# Nanobody substitutions against 1,4-dihydroxy-2-naphthoyl-CoA hydrolase

Target, 1,4-dihydroxy-2-naphthoyl-CoA hydrolase from Bacteroidota: MLNTSIPLEQLNAQSKNTLIEHLNIRYTEITESYIKGTMPVNPTTHQPLGLLHGGASAALAETLASVGANLTINPKTHYCVGLEINANHIKSVKDGIVTGIATPLHMGRTTQVWEIRISNEDNKLLCISRMTVAVMAKK

Starting nanobody, numbered sequentially along the chain: EVQLVESGGGLVQPGGSLRLSCVGSGRTSNIFSMGWYRQAPGQEPEFLARIIGLDNTFYADSVKGRFTISRDLAKSTVYLQMDYLKPEDTAVYYCNAGLLRSRDPAWGQGTQVTVSS

Modelled complex:
Amino acid sequence: MLNTSIPLEQLNAQSKNTLIEHLNIRYTEITESYIKGTMPVNPTTHQPLGLLHGGASAALAETLASVGANLTINPKTHYCVGLEINANHIKSVKDGIVTGIATPLHMGRTTQVWEIRISNEDNKLLCISRMTVAVMAKK
Amino acid sequence: EVQLVESGGGLVQPGGSLRLSCVGSGRTSNIFSMGWYRQAPGQEPEFLARIIGLDNTFYADSVKGRFTISRDLAKSTVYLQMDYLKPEDTAVYYCNAGLLRSRDPAWGQGTQVTVSS
């Protein structure tokens, strides 16, 4: 279970003046088992042909897994570093809102693996990602 | 599938202590976190404490310093030590578990704790 004691409003406020804000990514749900967020499909997230940019999807995936991983550690003693993300783009979309859900696949002492599924408003899969996270001790 | 069973609830006087246990069975290797919630009648469930991974513990402010979560990793068991109990701690206490590869957590059936003179 993720640390659910943080209000979503506070978590979203931390996105100010970051790439997350520029993409208009919003966290919408944190549960014992996953983190969920949204990203609009519009000119700020389009690629040149007017479809959702694959890199924007990868950024949504990385954001959700990164935040999810940080909600599993004590930030006074540890921090998380992304090691690898992959993204497989299954279906295109040109407008609306996409939803990503990040769930843990592996929770080791020093390494975590997360799966991120991104879907359109009809719940059709658009992108599937896996992210490897290193858990580092602070000095 | 994971099943959770709570025990250790009961009636206790104000200022007293109780230790709750939650025993997991089934596919317990899928458990990555275990935690405790409570619910009084007509109220929303309240998060109390959680342990994630090996030893990362989190507490609600309302119980910090009075409640202690711990686990026995070999037995897929989590404990909630509750000290200095107050009448406002009266509720049904639930254990839950976050599961790898699942959007749905496992929940126990609950155990009643009543703090009364």

All structures and effects on binding described here are computational predictions, not measurements.

## Round 1: R50M and L54I

Both substitutions lie in CDR2, where Arg50 rests against target Met1 and Leu54 grazes target Arg109. The variant ranks far worse than the starting design and has no reliable pose. Losing the long, charged arginine may be responsible, but the two effects cannot be separated. The starting sequence remains the working design.

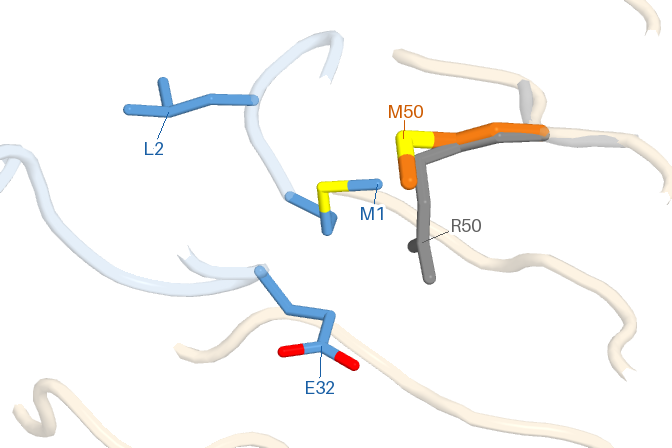
R50M near target Met1, Leu2 and Glu32, with the variant laid onto the earlier pose (old side chain gray, new orange, target residues blue). In every panel, a dashed line is a polar contact in that particular model; a bond that most other predictions lack is treated as absent in the text.

## Round 2: N96I and D104E

In CDR3, Asn96 hydrogen-bonds to target Glu32, and Asp104 lightly touches target Ser33. Computed binding goes up, and the pair enters the working design. Ile96 packs against Glu32, Glu104 stays peripheral, and binder Arg50 gains contact with target Leu2. Nonpolar packing on the glutamate's carbon atoms may serve better than the hydrogen bond, although neither substitution is tested alone.

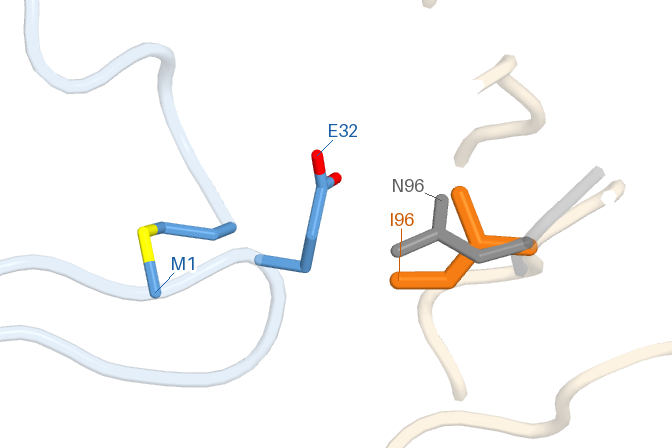
N96I with target Met1 and Glu32.

## Round 3: S102E

Ser102 of CDR3 only brushes target Ser33 and Thr103. With glutamate here the design ranks worse, so serine stays. Glu102 retains just the faint Ser33 contact, while binder Arg50 loses target Leu2 and binder Arg103 loses target Ile101. A longer, acidic side chain may shift the loop without adding a useful interaction.

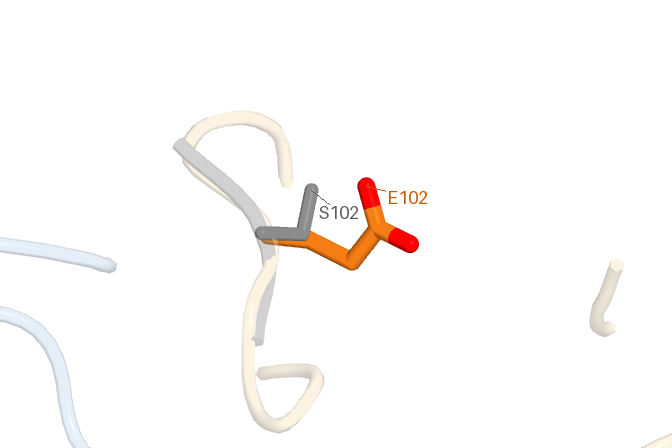
S102E, with no target residue close enough to be drawn.

## Round 4: S33I and S102E

The binder's Ser33, in CDR1, has no stable target contact, and Ser102 skims target Ser33 and Thr103. Computed binding falls sharply, no dependable pose emerges, and the pair is discarded. Because S102E alone costs less, the extra loss points to Ile33, whose branched side chain may crowd the interface.

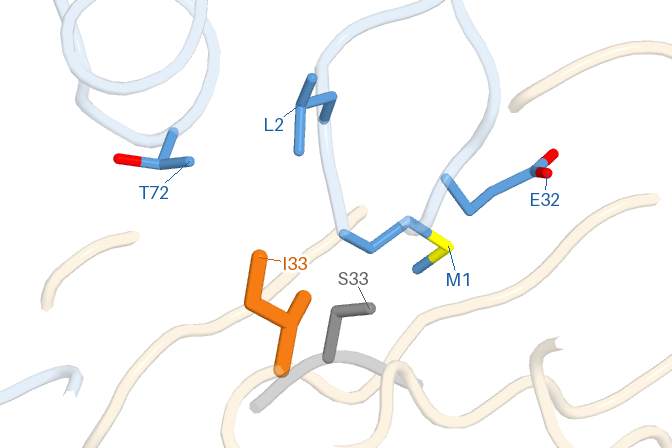
S33I with target Met1, Leu2, Glu32 and Thr72.

## Round 5: S102P

Proline replaces binder Ser102, still only marginally in contact with target Ser33 and Thr103. The result ranks far worse, cannot be placed with confidence and is dropped. Proline restricts the backbone and removes its amide hydrogen, which could distort CDR3 right beside Arg101, the binder residue that forms a backbone hydrogen bond with target Pro104.

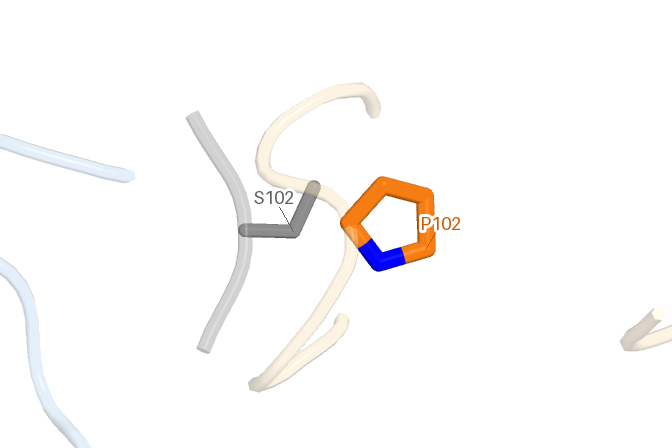
S102P, with no target residue near enough to appear.

## Round 6: S102D and R103Y

Next to the lightly engaged Ser102, binder Arg103 packs against target Tyr34 and Ile101, close to the like charge of target Arg117. Computed binding goes down, and neither substitution is kept. Asp102 remains peripheral. Tyr103 preserves the packing and adds target Thr103, but binder Arg101 loses a hydrogen bond to the backbone of target Leu105. A shift in the loop, caused by either substitution, may outweigh any relief of charge repulsion.

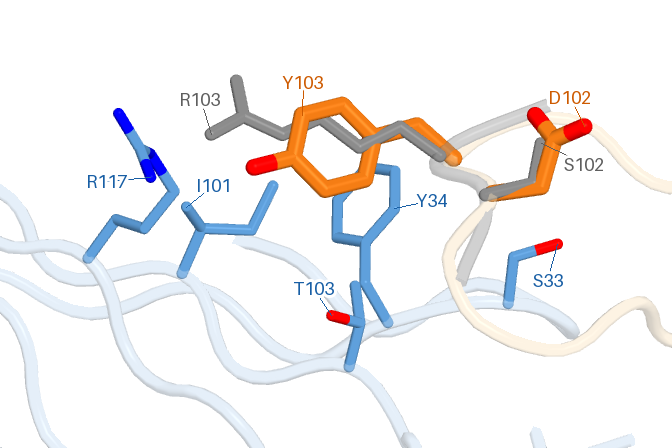
R103Y and S102D with target Ser33, Tyr34, Ile101, Thr103 and Arg117.

## Round 7: F32P

Phe32 of CDR1 lies against target Pro104 and Met107. The proline variant ranks far worse and yields no credible pose, leaving the working design unchanged. Proline probably cannot cover this nonpolar patch as an aromatic ring does, and it may also bend the loop.

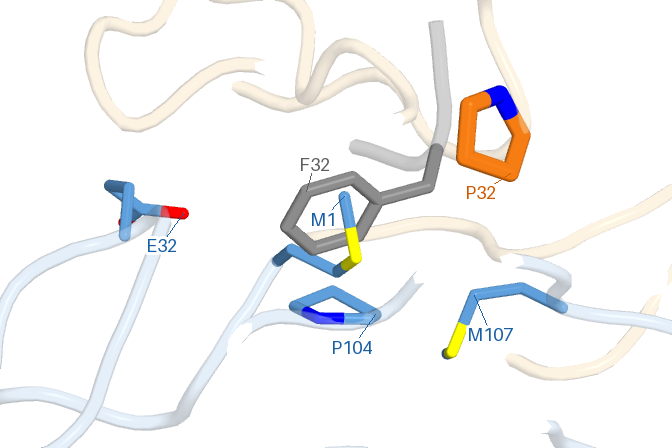
F32P with target Met1, Glu32, Pro104 and Met107.

## Round 8: L54Y

Leu54 of CDR2 makes no persistent target contact in the working design. Tyrosine raises computed binding and is carried forward. Its ring packs against target Gly108 and Arg109. The longer, flat side chain likely suits the exposed glycine backbone and the arginine beside it, a surface that leucine scarcely reaches.

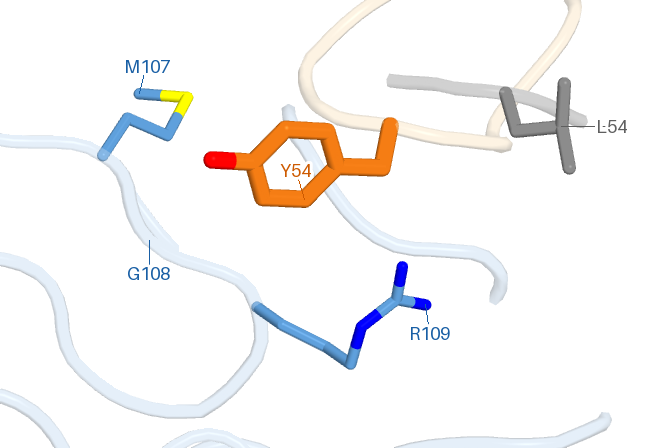
L54Y with target Met107, Gly108 and Arg109.

## Round 9: S102E

Binder Ser102, at the fringe of target Ser33 and Thr103, is changed to glutamate with Tyr54 now present. The variant ranks worse, as in round 3, and is set aside. Glu102 keeps the same faint contacts, so these do not explain the loss.

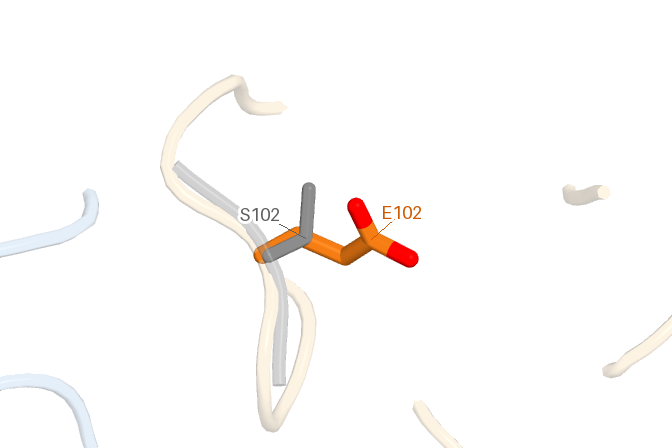
S102E, with no target residue within drawing range.

## Round 10: I96M

Methionine replaces Ile96, the CDR3 residue packed against target Glu32. Computed binding declines, and isoleucine is retained. Met96 touches both Glu32 and target Met1, but binder Arg50 loses the salt bridge to Glu32 and the hydrogen bond to the target Leu2 backbone that it makes in the working design. The longer, flexible side chain may fit this shared space less well than compact isoleucine.

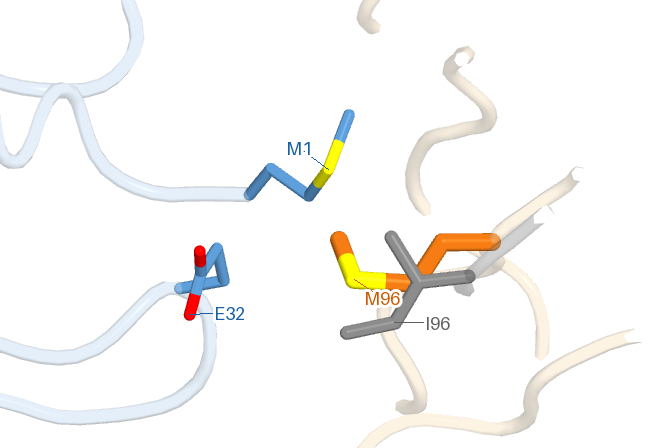
I96M with target Met1 and Glu32.

## Round 11: F32N

Binder Phe32, which covers target Pro104 and Met107, becomes asparagine. This design ranks far worse, lacks a reliable pose and is not pursued. Since both a small polar residue and proline fare badly here, loss of the large hydrophobic ring is the simplest shared explanation.

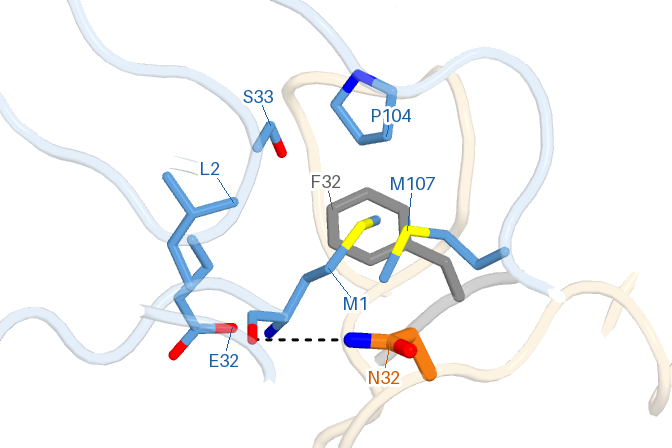
F32N with target Met1, Leu2, Glu32, Ser33, Pro104 and Met107.

## Round 12: G53F

Gly53 of CDR2 has no consistent contact with the target. Phenylalanine sends computed binding steeply down, so glycine remains. Phe53 reaches target Met107, while binder Phe58 and Ile96 pick up target Asn74 and Met1, respectively. However, binder Arg50 loses its polar links to target Leu2 and Glu32, and binder Asn56 loses its hydrogen bond to the target Thr72 backbone. The ring appears to gain packing at the cost of displacing CDR2.

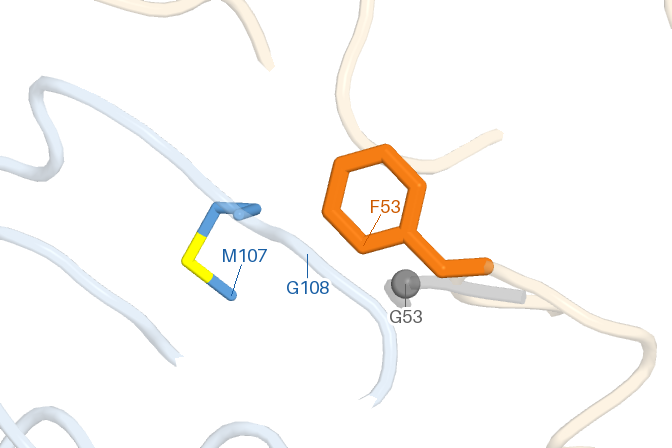
G53F with target Met107 and Gly108.

## Round 13: R50Y and P105K

Binder Arg50 packs against target Met1 and Leu2, hydrogen-bonds to the Leu2 backbone and forms a salt bridge with target Glu32. Pro105 of CDR3 only grazes target Glu32 and Ser33. The double variant ranks far worse, has no trustworthy pose and is abandoned. Tyrosine cannot reproduce arginine's charge or array of hydrogen-bond donors, a plausible cause, though Lys105 may contribute.

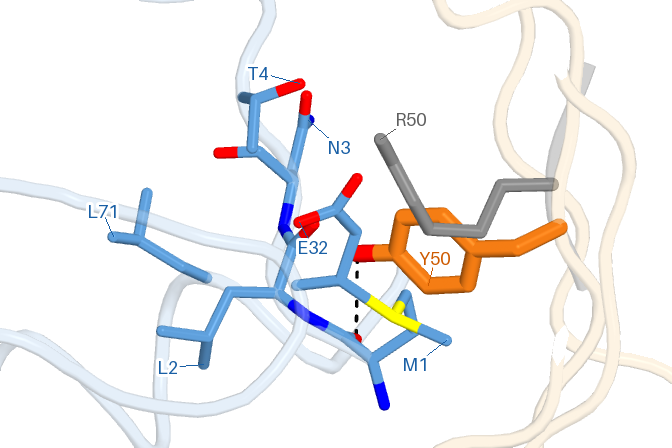
R50Y with target Met1, Leu2, Asn3, Thr4, Glu32 and Leu71.

## Round 14: R103H

In the working design, binder Arg103 leans on target Tyr34. Histidine lowers computed binding and is not adopted. His103 contacts both Tyr34 and target Ile101, and binder Ile96 gains target Met1, but the salt bridge from binder Arg50 to target Glu32 disappears. Arginine's reach and flexibility may suit this site better than a ring, which would also fit round 6.

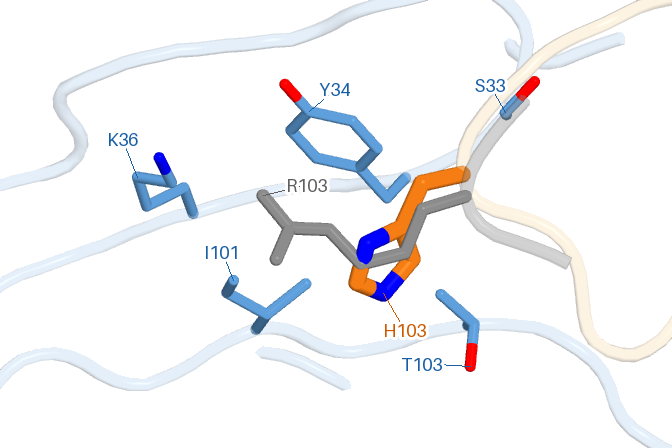
R103H with target Ser33, Tyr34, Lys36, Ile101 and Thr103.

## Round 15: P105A

Alanine replaces binder Pro105, which sits at the edge of target Glu32 and Ser33. The variant ranks worse, and proline is kept. Ala105 makes the same light contacts. Binder Phe58 gains target Asn74 and binder Ile96 gains target Met1, while binder Arg50 loses its salt bridge. Proline may matter mainly by holding CDR3 in shape.

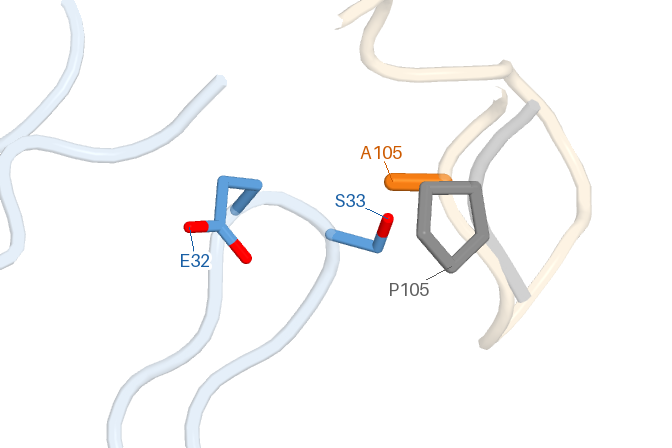
P105A with target Glu32 and Ser33.

## Round 16: Y54S

Binder Tyr54, packed against target Gly108 and Arg109, is shortened to serine. Computed binding goes down, so the working design keeps tyrosine. Ser54 has no lasting target contact, and a gained contact between binder Leu100 and target Met107 does not compensate. As in round 8, reaching this surface seems to be what helps.

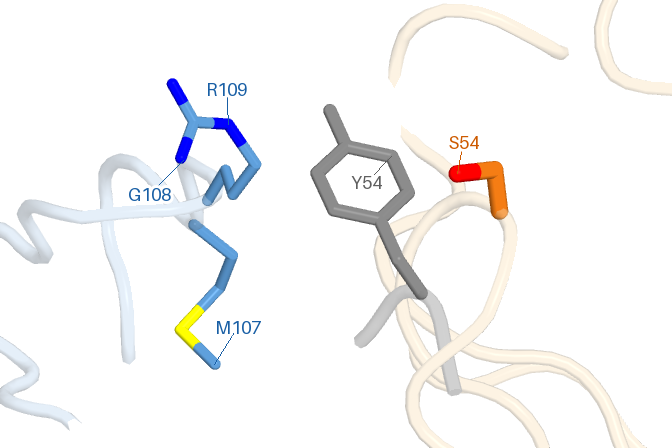
Y54S with target Met107, Gly108 and Arg109.

## Round 17: S33G

The binder's Ser33, without a stable target contact, is reduced to glycine. The variant ranks better and becomes the working design. Gly33 just touches target Met1. Binder Arg50 gives up its Leu2 hydrogen bond and Glu32 salt bridge, and framework Lys64 approaches the like charge of target Lys76. These contacts do not explain the gain, but glycine may leave more room for the target's N terminus, consistent with the isoleucine result in round 4. The salt bridge is evidently dispensable, so its loss alone may not account for earlier declines.

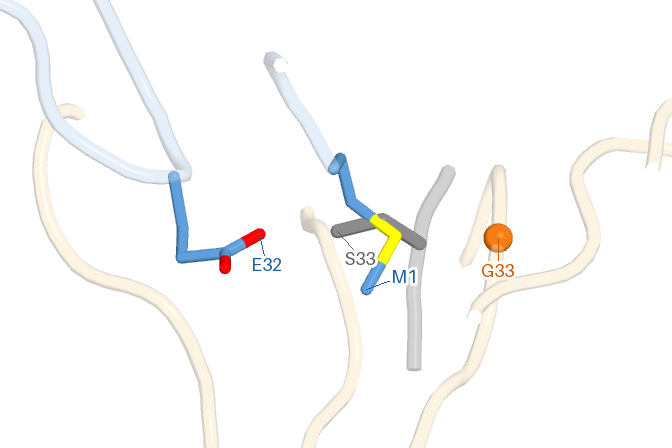
S33G with target Met1 and Glu32.

## Final design

The best design carries S33G, L54Y, N96I and D104E. It ranks far better than the start, and its interface is predicted with confidence.

Final sequence: EVQLVESGGGLVQPGGSLRLSCVGSGRTSNIFGMGWYRQAPGQEPEFLARIIGYDNTFYADSVKGRFTISRDLAKSTVYLQMDYLKPEDTAVYYCIAGLLRSREPAWGQGTQVTVSS

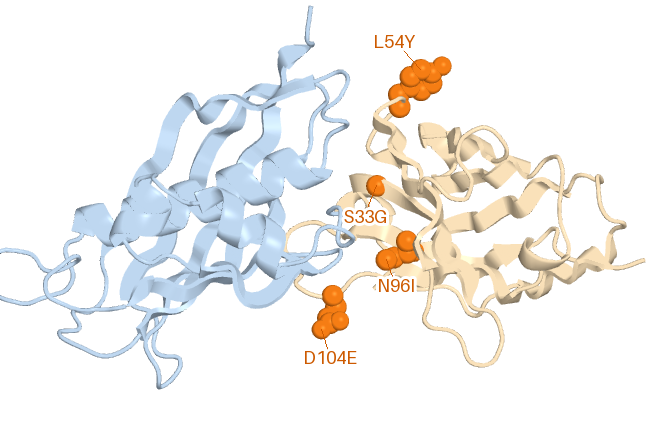
The final complex, with the target pale blue, the binder pale orange and side chains that differ from the start as orange spheres.

## What the predictions favor

The predictions favor a binder that surrounds target Met1 and covers the stretch from Pro104 to Met107. A large aromatic residue at binder position 32 spans both sites, supported by hydrophobic Ile52. Arg50 donates hydrogen bonds to the backbone of target Met1 and Thr72, and Asn56 also bonds to Thr72. Arginine appears preferred at 50, although it is only ever replaced alongside another substitution. Target Glu32 takes a hydrogen bond from framework Tyr37 and packing from a compact hydrophobic residue at 96.

In CDR3, Leu100 covers target Pro104 to His106, Arg101 forms a backbone hydrogen bond with Pro104, and Arg103 lies on target Tyr34 and Ile101. Tyrosine is favored at binder position 54, though its packing on target Gly108 and Arg109 is not among the final model's main contacts.

Positions with little direct contact matter too: the predictions prefer glycine at binder positions 33 and 53, serine at 102 and proline at 105. They disfavor bulk at 33 or 53, loss of the ring at 32, methionine at 96, glutamate or proline at 102, and histidine at 103. Added contacts alone are a poor guide, since several variants gain packing and still rank worse.